Interviewer: The target is protein acetyllysine N-acetyltransferase: MQEWEKALAEAVRLLHNARYVVALVGAGLSQESGIPTFRGPGGLWTRYGEPPMDGYQRFLRDPRAYWEEQLRQETAGPRAELMQAIAQARPNPGHLALVDLERRGVLKCTITQNVDNLHREAGSQRLIEIHGNRTLLRCISCGLRLPRKEFVVREIPPHCPECGGIIKGDGVMFGEPIPKEWLEACYAETARCDCMLLIGTSGTVYPAAGFPQIVKMRGGSLIEFNPLETHLTPLCDVVVRASAAVALPRLVQMLSAEG

The starting binder is this nanobody: QVQLQESGGGLVQAGGSLRLSCAASGSILNLYPRGWYRQAPGKEREFVATIIRGDRIVYADSVKGRFTISRDNAKNTVYLQMNSLKPEDTAVYYCAVREKEDIINLLNKRYWGQGTQVTVSS

Modelled complex:
């Protein structure tokens, strides 16, 4: 039995005693499906340069220029590369395991930092995409979200069919506040949570990095799924040092054998 | 689940007025946007007037100055006062509200009424 499989036995015990389990998911899970990272060796921003820190403010000042650039980048550049990777990617066994846990009533909600749509493709139903979804557009006035592929750009900048407001990509930009409703939902789920699964997340991007601390301070348990040590590791009650695509299906099997 | 029922449509001569009402079967206090939309024969549905978060009101350019949207939260009702009606305003008028976004980010989930016909004769 591998060392991380012994850690899963502890995770099973915690899950049997938990009343409200929430998953916090980061880029580590998406990388296992072939989604490039933004930072680090080989990352999109490392290779192409970072977007400006005031990107949202630039968008607000000139939405036409934003849309002209978005349309120009549909076939080439970092946006095209990311969207091609998203189009080719499939949910991995880790995504499917989270759906299975949800269907069993073990997992109550998934909060994902990922923007690749893979949780929705896998079938997650109680899902908060705290940084938005790169396959969608969003109206900044009324909050309408709609699939990019189903939206015909007839004018630049395009306008919201519900309220006439300005539309942008759904992803949260540098300088853009997370929509209030999304953040309130995250805090509400965190407040109910007595056991949080930390899946492929480094604990460095706020506000999401603060959610595990809230759970812990309220007396809840933390279970980490990451092949590498993270800033969250010292807070965790159980640490599973394996990829989530391997460990999460195994966790599901162990829960089935004991249940 | 909220059900919406429009009323107040009918036939009116150009220059006339109509007042549309949209009664909801349950509370719509926190459901945004709340609005009126219309669809003329052979055309796509278009927005007419909406109340968005923060009680801001947005009108389509074609109705600004002639139409006024309002609400009565105690009655769960949204109104559209239509003045100076033109033949071009002829359409089926629909009331809609968007379901409050739950922790599941549901796309385009809205409650729609069945519509009320407005016909403006010249």

Numbering runs sequentially along each chain. How does the binder sit?

Designer: The structures here are computer models, and every binding outcome is predicted from them rather than measured. The binder's Pro33, Tyr37, Phe47, Ile52, Arg98 and Arg110 gather around target loops at Ser141–Cys142 and Glu162–Gly164. Its Arg53 pairs with target Glu181, while other CDR3 residues reach target Arg126, Ile128, Trp182 and Ala185.

Interviewer: In CDR3, Arg98 hydrogen-bonds to the target's Cys142 backbone, rests against Cys142 and Leu144, and forms a salt bridge with Glu162. Binder Leu107 has no lasting contact. What's the verdict on lysine in place of Arg98 with arginine in place of Leu107?

Designer: Unfavourable, with weaker predicted binding and no reliable pose. Lysine keeps the charge but lacks arginine's broad hydrogen-bonding tip, which may matter, though either substitution could be responsible.

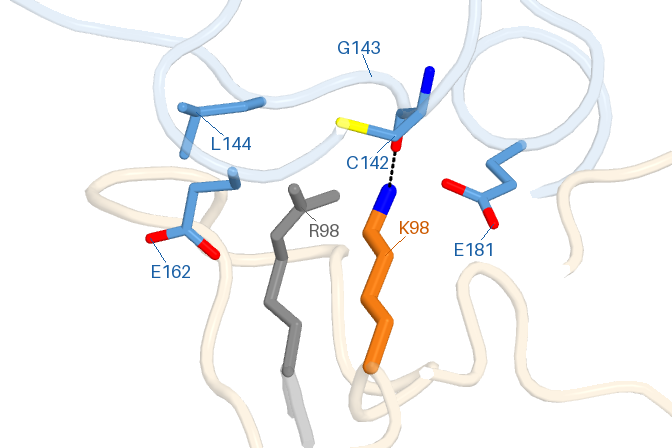
Lysine in place of Arg98 near target Cys142, Leu144 and Glu162, with the old side chain gray, the new one orange and target residues blue. In every panel, a dashed line is a polar contact in that particular model; the description keeps to bonds found in a majority of the models.

Interviewer: How does proline in place of Arg98, alone, alter the interaction?

Designer: The predicted interaction is greatly diminished, and the pose is uncertain. Proline cannot form the salt bridge and may also strain the loop.

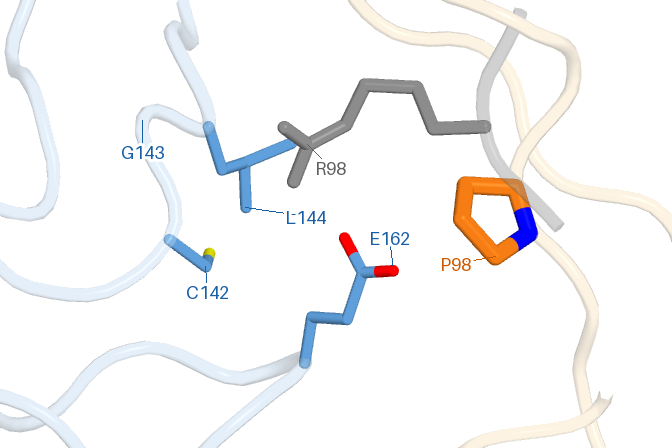
Proline in place of Arg98, with target Cys142, Leu144 and Glu162.

Interviewer: Histidine in place of Arg98: good idea or bad?

Designer: Bad idea; predicted binding drops sharply, without a dependable pose. Histidine is shorter and mostly uncharged, so it probably cannot link the two target loops.

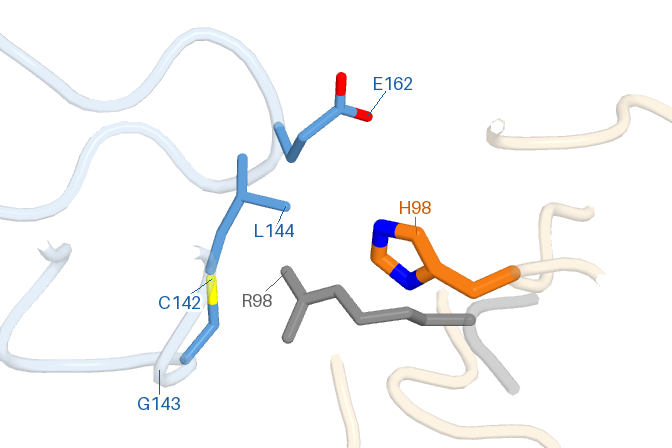
Histidine in place of Arg98, beside target Cys142, Leu144 and Glu162.

Interviewer: Does threonine in place of Arg98 hurt or help?

Designer: It hurts badly in the prediction, which settles on no clear placement. Threonine can hydrogen-bond, but likely falls short of arginine's partners.

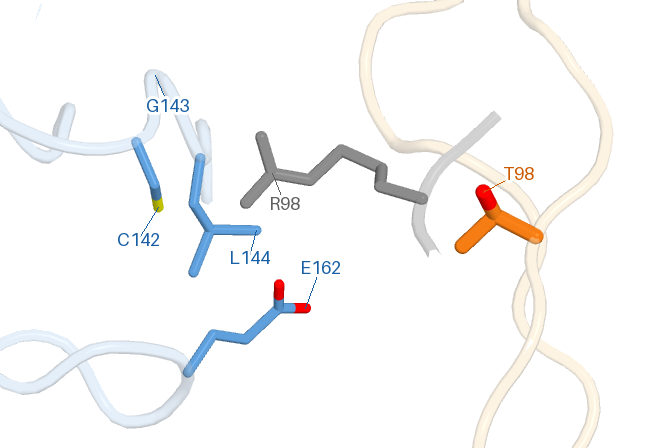
Threonine in place of Arg98, near target Cys142, Leu144 and Glu162.

Interviewer: Any binding benefit from isoleucine in place of Arg98?

Designer: None. It's a major predicted liability, with the pose again in doubt. Isoleucine might suit target Leu144, but offers Glu162 nothing.

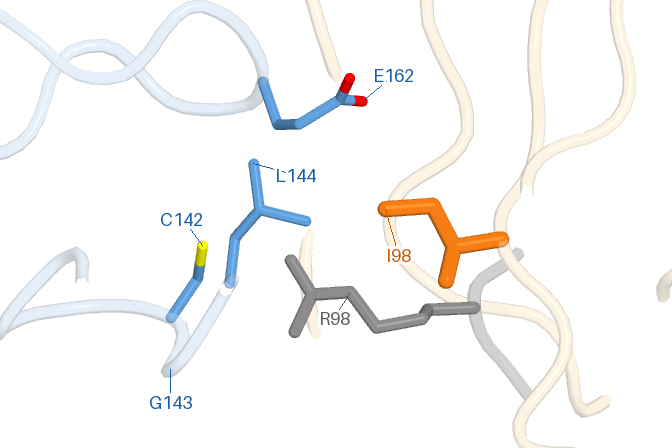
Isoleucine in place of Arg98, with target Cys142, Leu144 and Glu162.

Interviewer: CDR3's Ile103 lies against target Ile128 and Ala185. What's the verdict on glutamate in place of Ile103 with phenylalanine in place of Arg98?

Designer: Very unfavourable, with much weaker predicted binding and no trustworthy pose. A charge on that nonpolar patch could be costly, but losing Arg98 may be explanation enough.

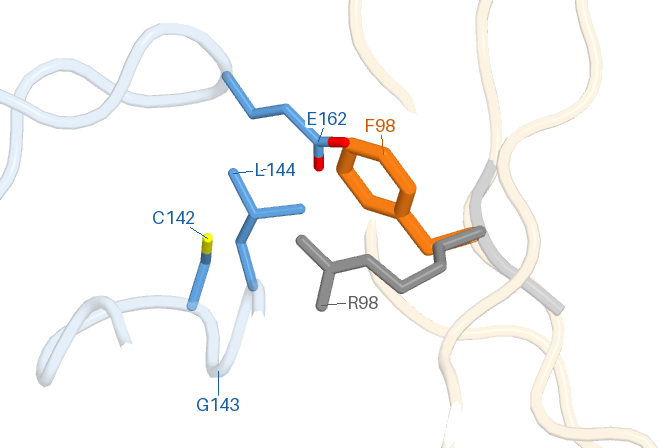
Phenylalanine in place of Arg98, laid onto the earlier design's pose near target Cys142, Leu144 and Glu162.

Interviewer: Asn105, also in CDR3, only grazes target Arg120. How does tyrosine in place of Asn105 alter the interaction?

Designer: It leaves predicted binding essentially unaltered. The tyrosine hydrogen-bonds to the target's Ser124 backbone and leans on Ser124, Gln125 and Leu127. Those additions don't explain the flat result, and the substitution isn't kept.

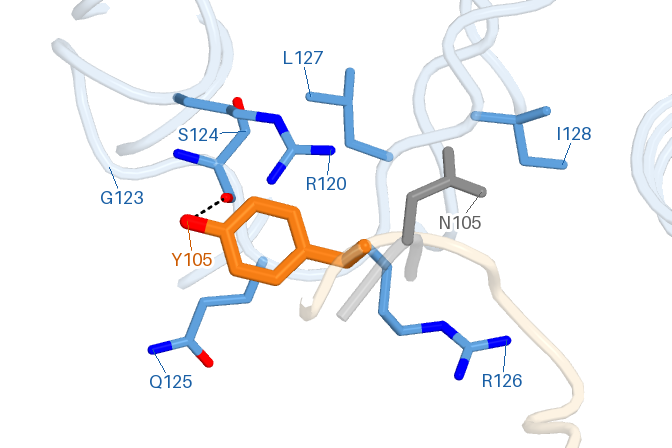
Tyrosine in place of Asn105, with target Arg120, Ser124, Gln125 and Leu127.

Interviewer: Is tyrosine in place of Arg98, the residue linking target Cys142 and Glu162, a good idea?

Designer: A bad one; predicted binding falls steeply, and the placement is unresolved. A hydroxyl on a rigid ring apparently cannot replace arginine's flexible, charged reach.

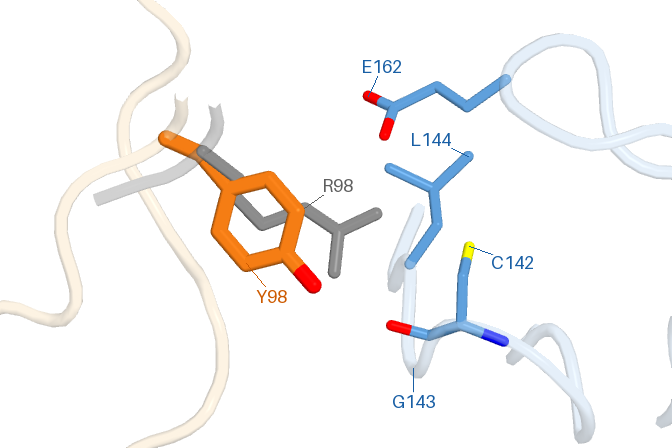
Tyrosine in place of Arg98, laid onto the earlier design's pose beside target Cys142, Leu144 and Glu162.

Interviewer: CDR2's Arg56 just brushes target Ser141. Does threonine in place of Arg56 hurt or help?

Designer: Neither, by the prediction. Threonine makes no consistent contact, although elsewhere binder Glu44 gains a salt bridge with target Arg154. Position 56 seems peripheral, and the arginine stays.

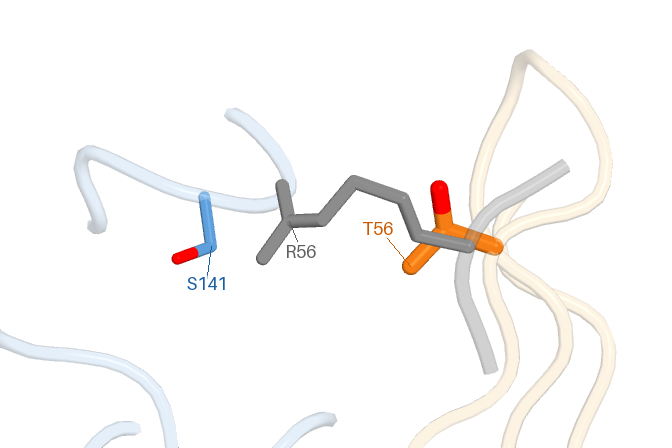
Threonine in place of Arg56, with target Ser141.

Interviewer: Any benefit from leucine in place of Arg98, where the arginine also rests on target Leu144?

Designer: None. Predicted binding is far weaker, with no convincing pose. Nonpolar bulk presumably cannot make up for the salt bridge and hydrogen bond. The starting sequence remains the best design so far.

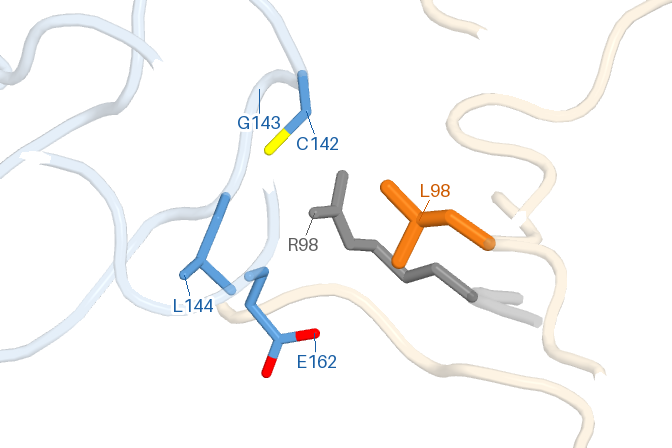
Leucine in place of Arg98, near target Cys142, Leu144 and Glu162.

Interviewer: CDR3's Ile104 sits against target Arg126. What's the verdict on tyrosine in place of Ile104?

Designer: Favourable: predicted binding improves. Tyrosine covers target Arg126 and Ile128 and hydrogen-bonds to Glu189, with a backbone hydrogen bond to Arg120 too. Binder Phe47 loses contact with target Glu162. A ring with a polar tip likely suits this mix of nonpolar and charged surface. This mutant becomes the best design so far.

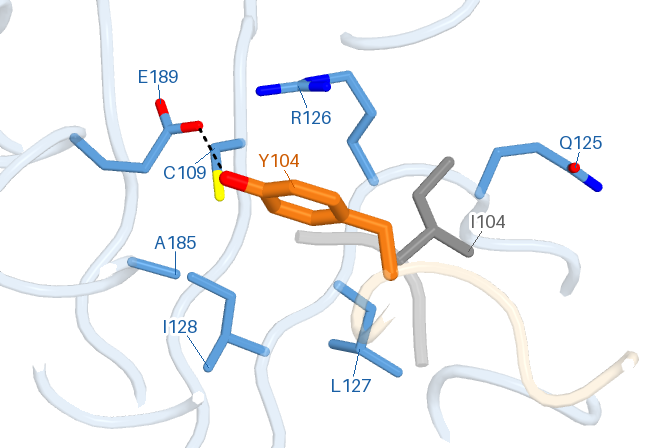
Tyrosine in place of Ile104, with target Arg126, Ile128 and Glu189.

Interviewer: In that design, Ile103 touches target Ile128, Trp182 and Ala185. How does tryptophan in place of Ile103 alter the interaction?

Designer: The predicted interaction is diminished. Tryptophan meets the same residues, and binder Arg53 gains a salt bridge with target Glu181, but Arg98 stops resting on target Cys142. The larger ring may nudge the binder, though the contacts give no clear cause. Isoleucine stays.

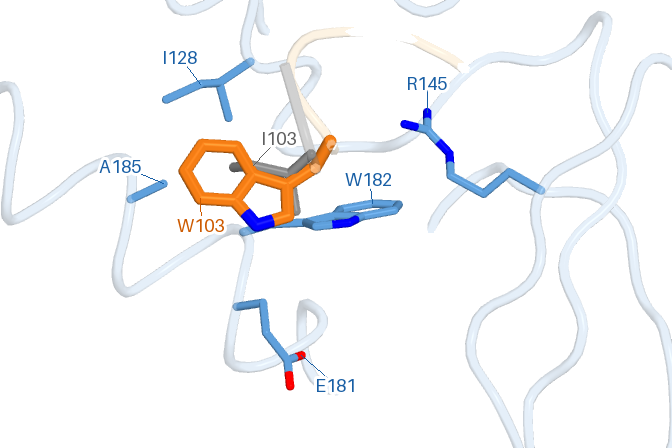
Tryptophan in place of Ile103, beside target Ile128, Trp182 and Ala185.

Interviewer: Tyr104 spans target Arg126, Ile128 and Glu189. Arginine in place of Tyr104: good idea or bad?

Designer: Bad idea; predicted affinity drops. Arginine forms a salt bridge with target Glu189 and a backbone hydrogen bond with Leu127, but puts positive charge beside Arg126. That repulsion may outweigh the gains, and several binder contacts at target Cys142 and Cys163 disappear. Tyrosine stays.

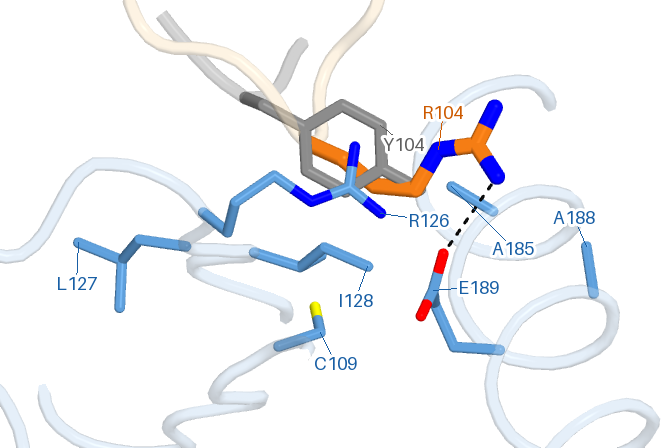
Arginine in place of Tyr104, with target Arg126, Leu127 and Glu189.

Interviewer: CDR1's Pro33 rests on target Cys142 and Cys163, and CDR3's Leu106 on target Arg120 and Leu136. Does threonine in place of Pro33 with tyrosine in place of Leu106 hurt or help?

Designer: The pair is predicted to help. Thr33 hydrogen-bonds to target Glu162, whose backbone also gains a bond from binder Thr50. Tyr106 lies against target Leu136 and Arg145, hydrogen-bonding to the latter's backbone. Both plausibly satisfy polar groups their predecessors couldn't, but the credit can't be divided. Both join Tyr104 in the best design so far.

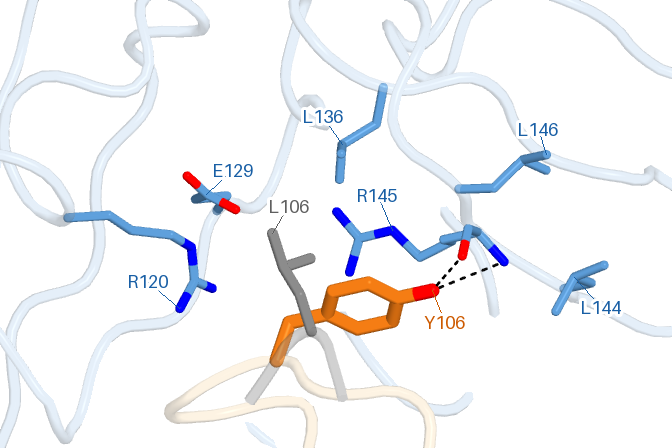
Tyrosine in place of Leu106, near target Arg120, Leu136 and Arg145.

Interviewer: Thr33 now bonds to target Glu162. Any benefit from leucine in place of Thr33?

Designer: None. It's a predicted liability. Leucine touches target Cys142 instead, and the hydrogen bonds from binder positions 33 and 50 to Glu162 both vanish. That suggests a small polar side chain fits better here, so threonine stays.

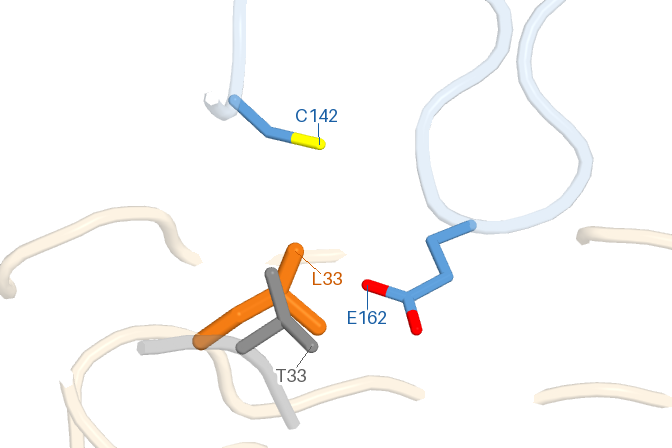
Leucine in place of Thr33, with target Cys142 and Glu162.

Interviewer: CDR3's Asn108 hydrogen-bonds to the target's Arg145 backbone. What's the verdict on glutamine in place of Asn108?

Designer: Favourable, with stronger predicted binding. Glutamine bonds to the backbones of target Gly143 and Arg145 and nestles against Leu144 and Arg145. Its extra carbon probably lets the amide reach further along this strand. This mutant is now the best design so far.

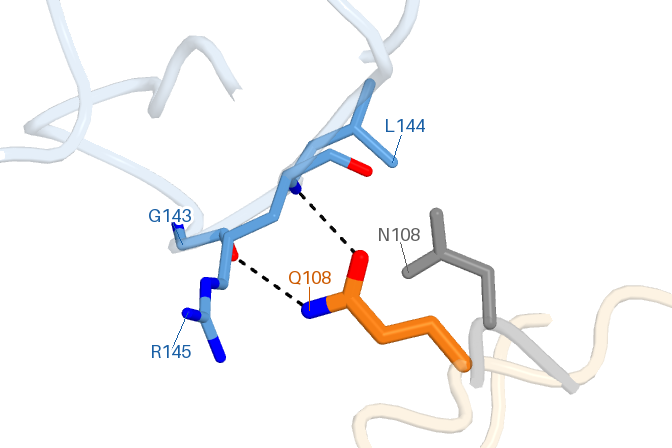
Glutamine in place of Asn108, beside target Gly143, Leu144 and Arg145.

Interviewer: Gln108 holds that strand, while CDR3's Lys100 hardly meets target Glu181. How does alanine in place of Lys100 with valine in place of Gln108 alter the interaction?

Designer: The predicted interaction is diminished, and neither new residue keeps a stable contact. Losing glutamine's hydrogen bonds is the likelier cause, though lysine's charge could contribute. Neither substitution is kept.

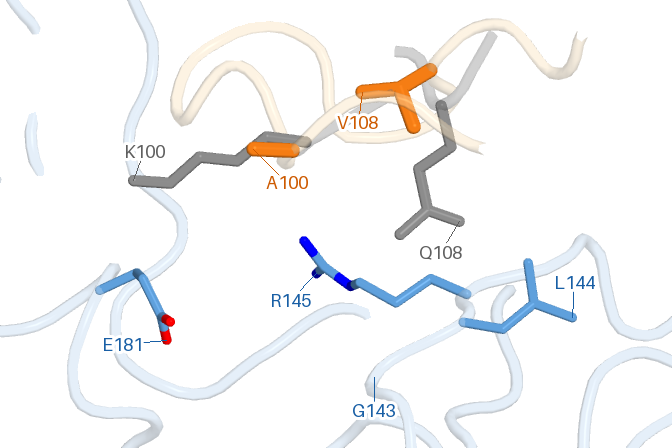
Alanine in place of Lys100 and valine in place of Gln108, with target Gly143, Leu144, Arg145 and Glu181.

Interviewer: Which design comes out best overall?

Designer: The one carrying Thr33, Tyr104, Tyr106 and Gln108. It has a confidently modelled interface and is predicted to bind far better than the start.

Its sequence is: QVQLQESGGGLVQAGGSLRLSCAASGSILNLYTRGWYRQAPGKEREFVATIIRGDRIVYADSVKGRFTISRDNAKNTVYLQMNSLKPEDTAVYYCAVREKEDIYNYLQKRYWGQGTQVTVSS

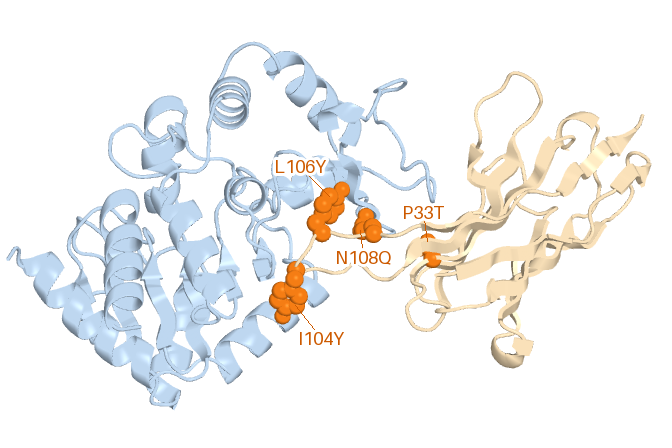
The final complex, with the target pale blue, the binder pale orange and side chains that differ from the start as orange spheres.

Interviewer: What does this target want from a binder?

Designer: The predictions favor arginine at binder position 98, linking the target's Cys142 backbone to Glu162; every mutant lacking it fares worse. Binder Thr33, Tyr37, Thr50 and Arg110 surround that glutamate with polar partners, while Phe47 and Ile52 rest on neighboring Cys163.

Along the target's Gly143–Arg145 strand, they favor glutamine at 108, long enough to bond to the backbone at two points. Tyrosine at 106 fits alongside, though its own contribution is unresolved. Position 104 suits a neutral ring with a hydroxyl, covering target Arg126 and Ile128 while reaching Glu189, and 103 suits a moderately sized nonpolar residue.

They argue against leucine at 33, tryptophan at 103 and positive charge at 104. Added contacts alone, as with tyrosine at 105, need not improve predicted binding.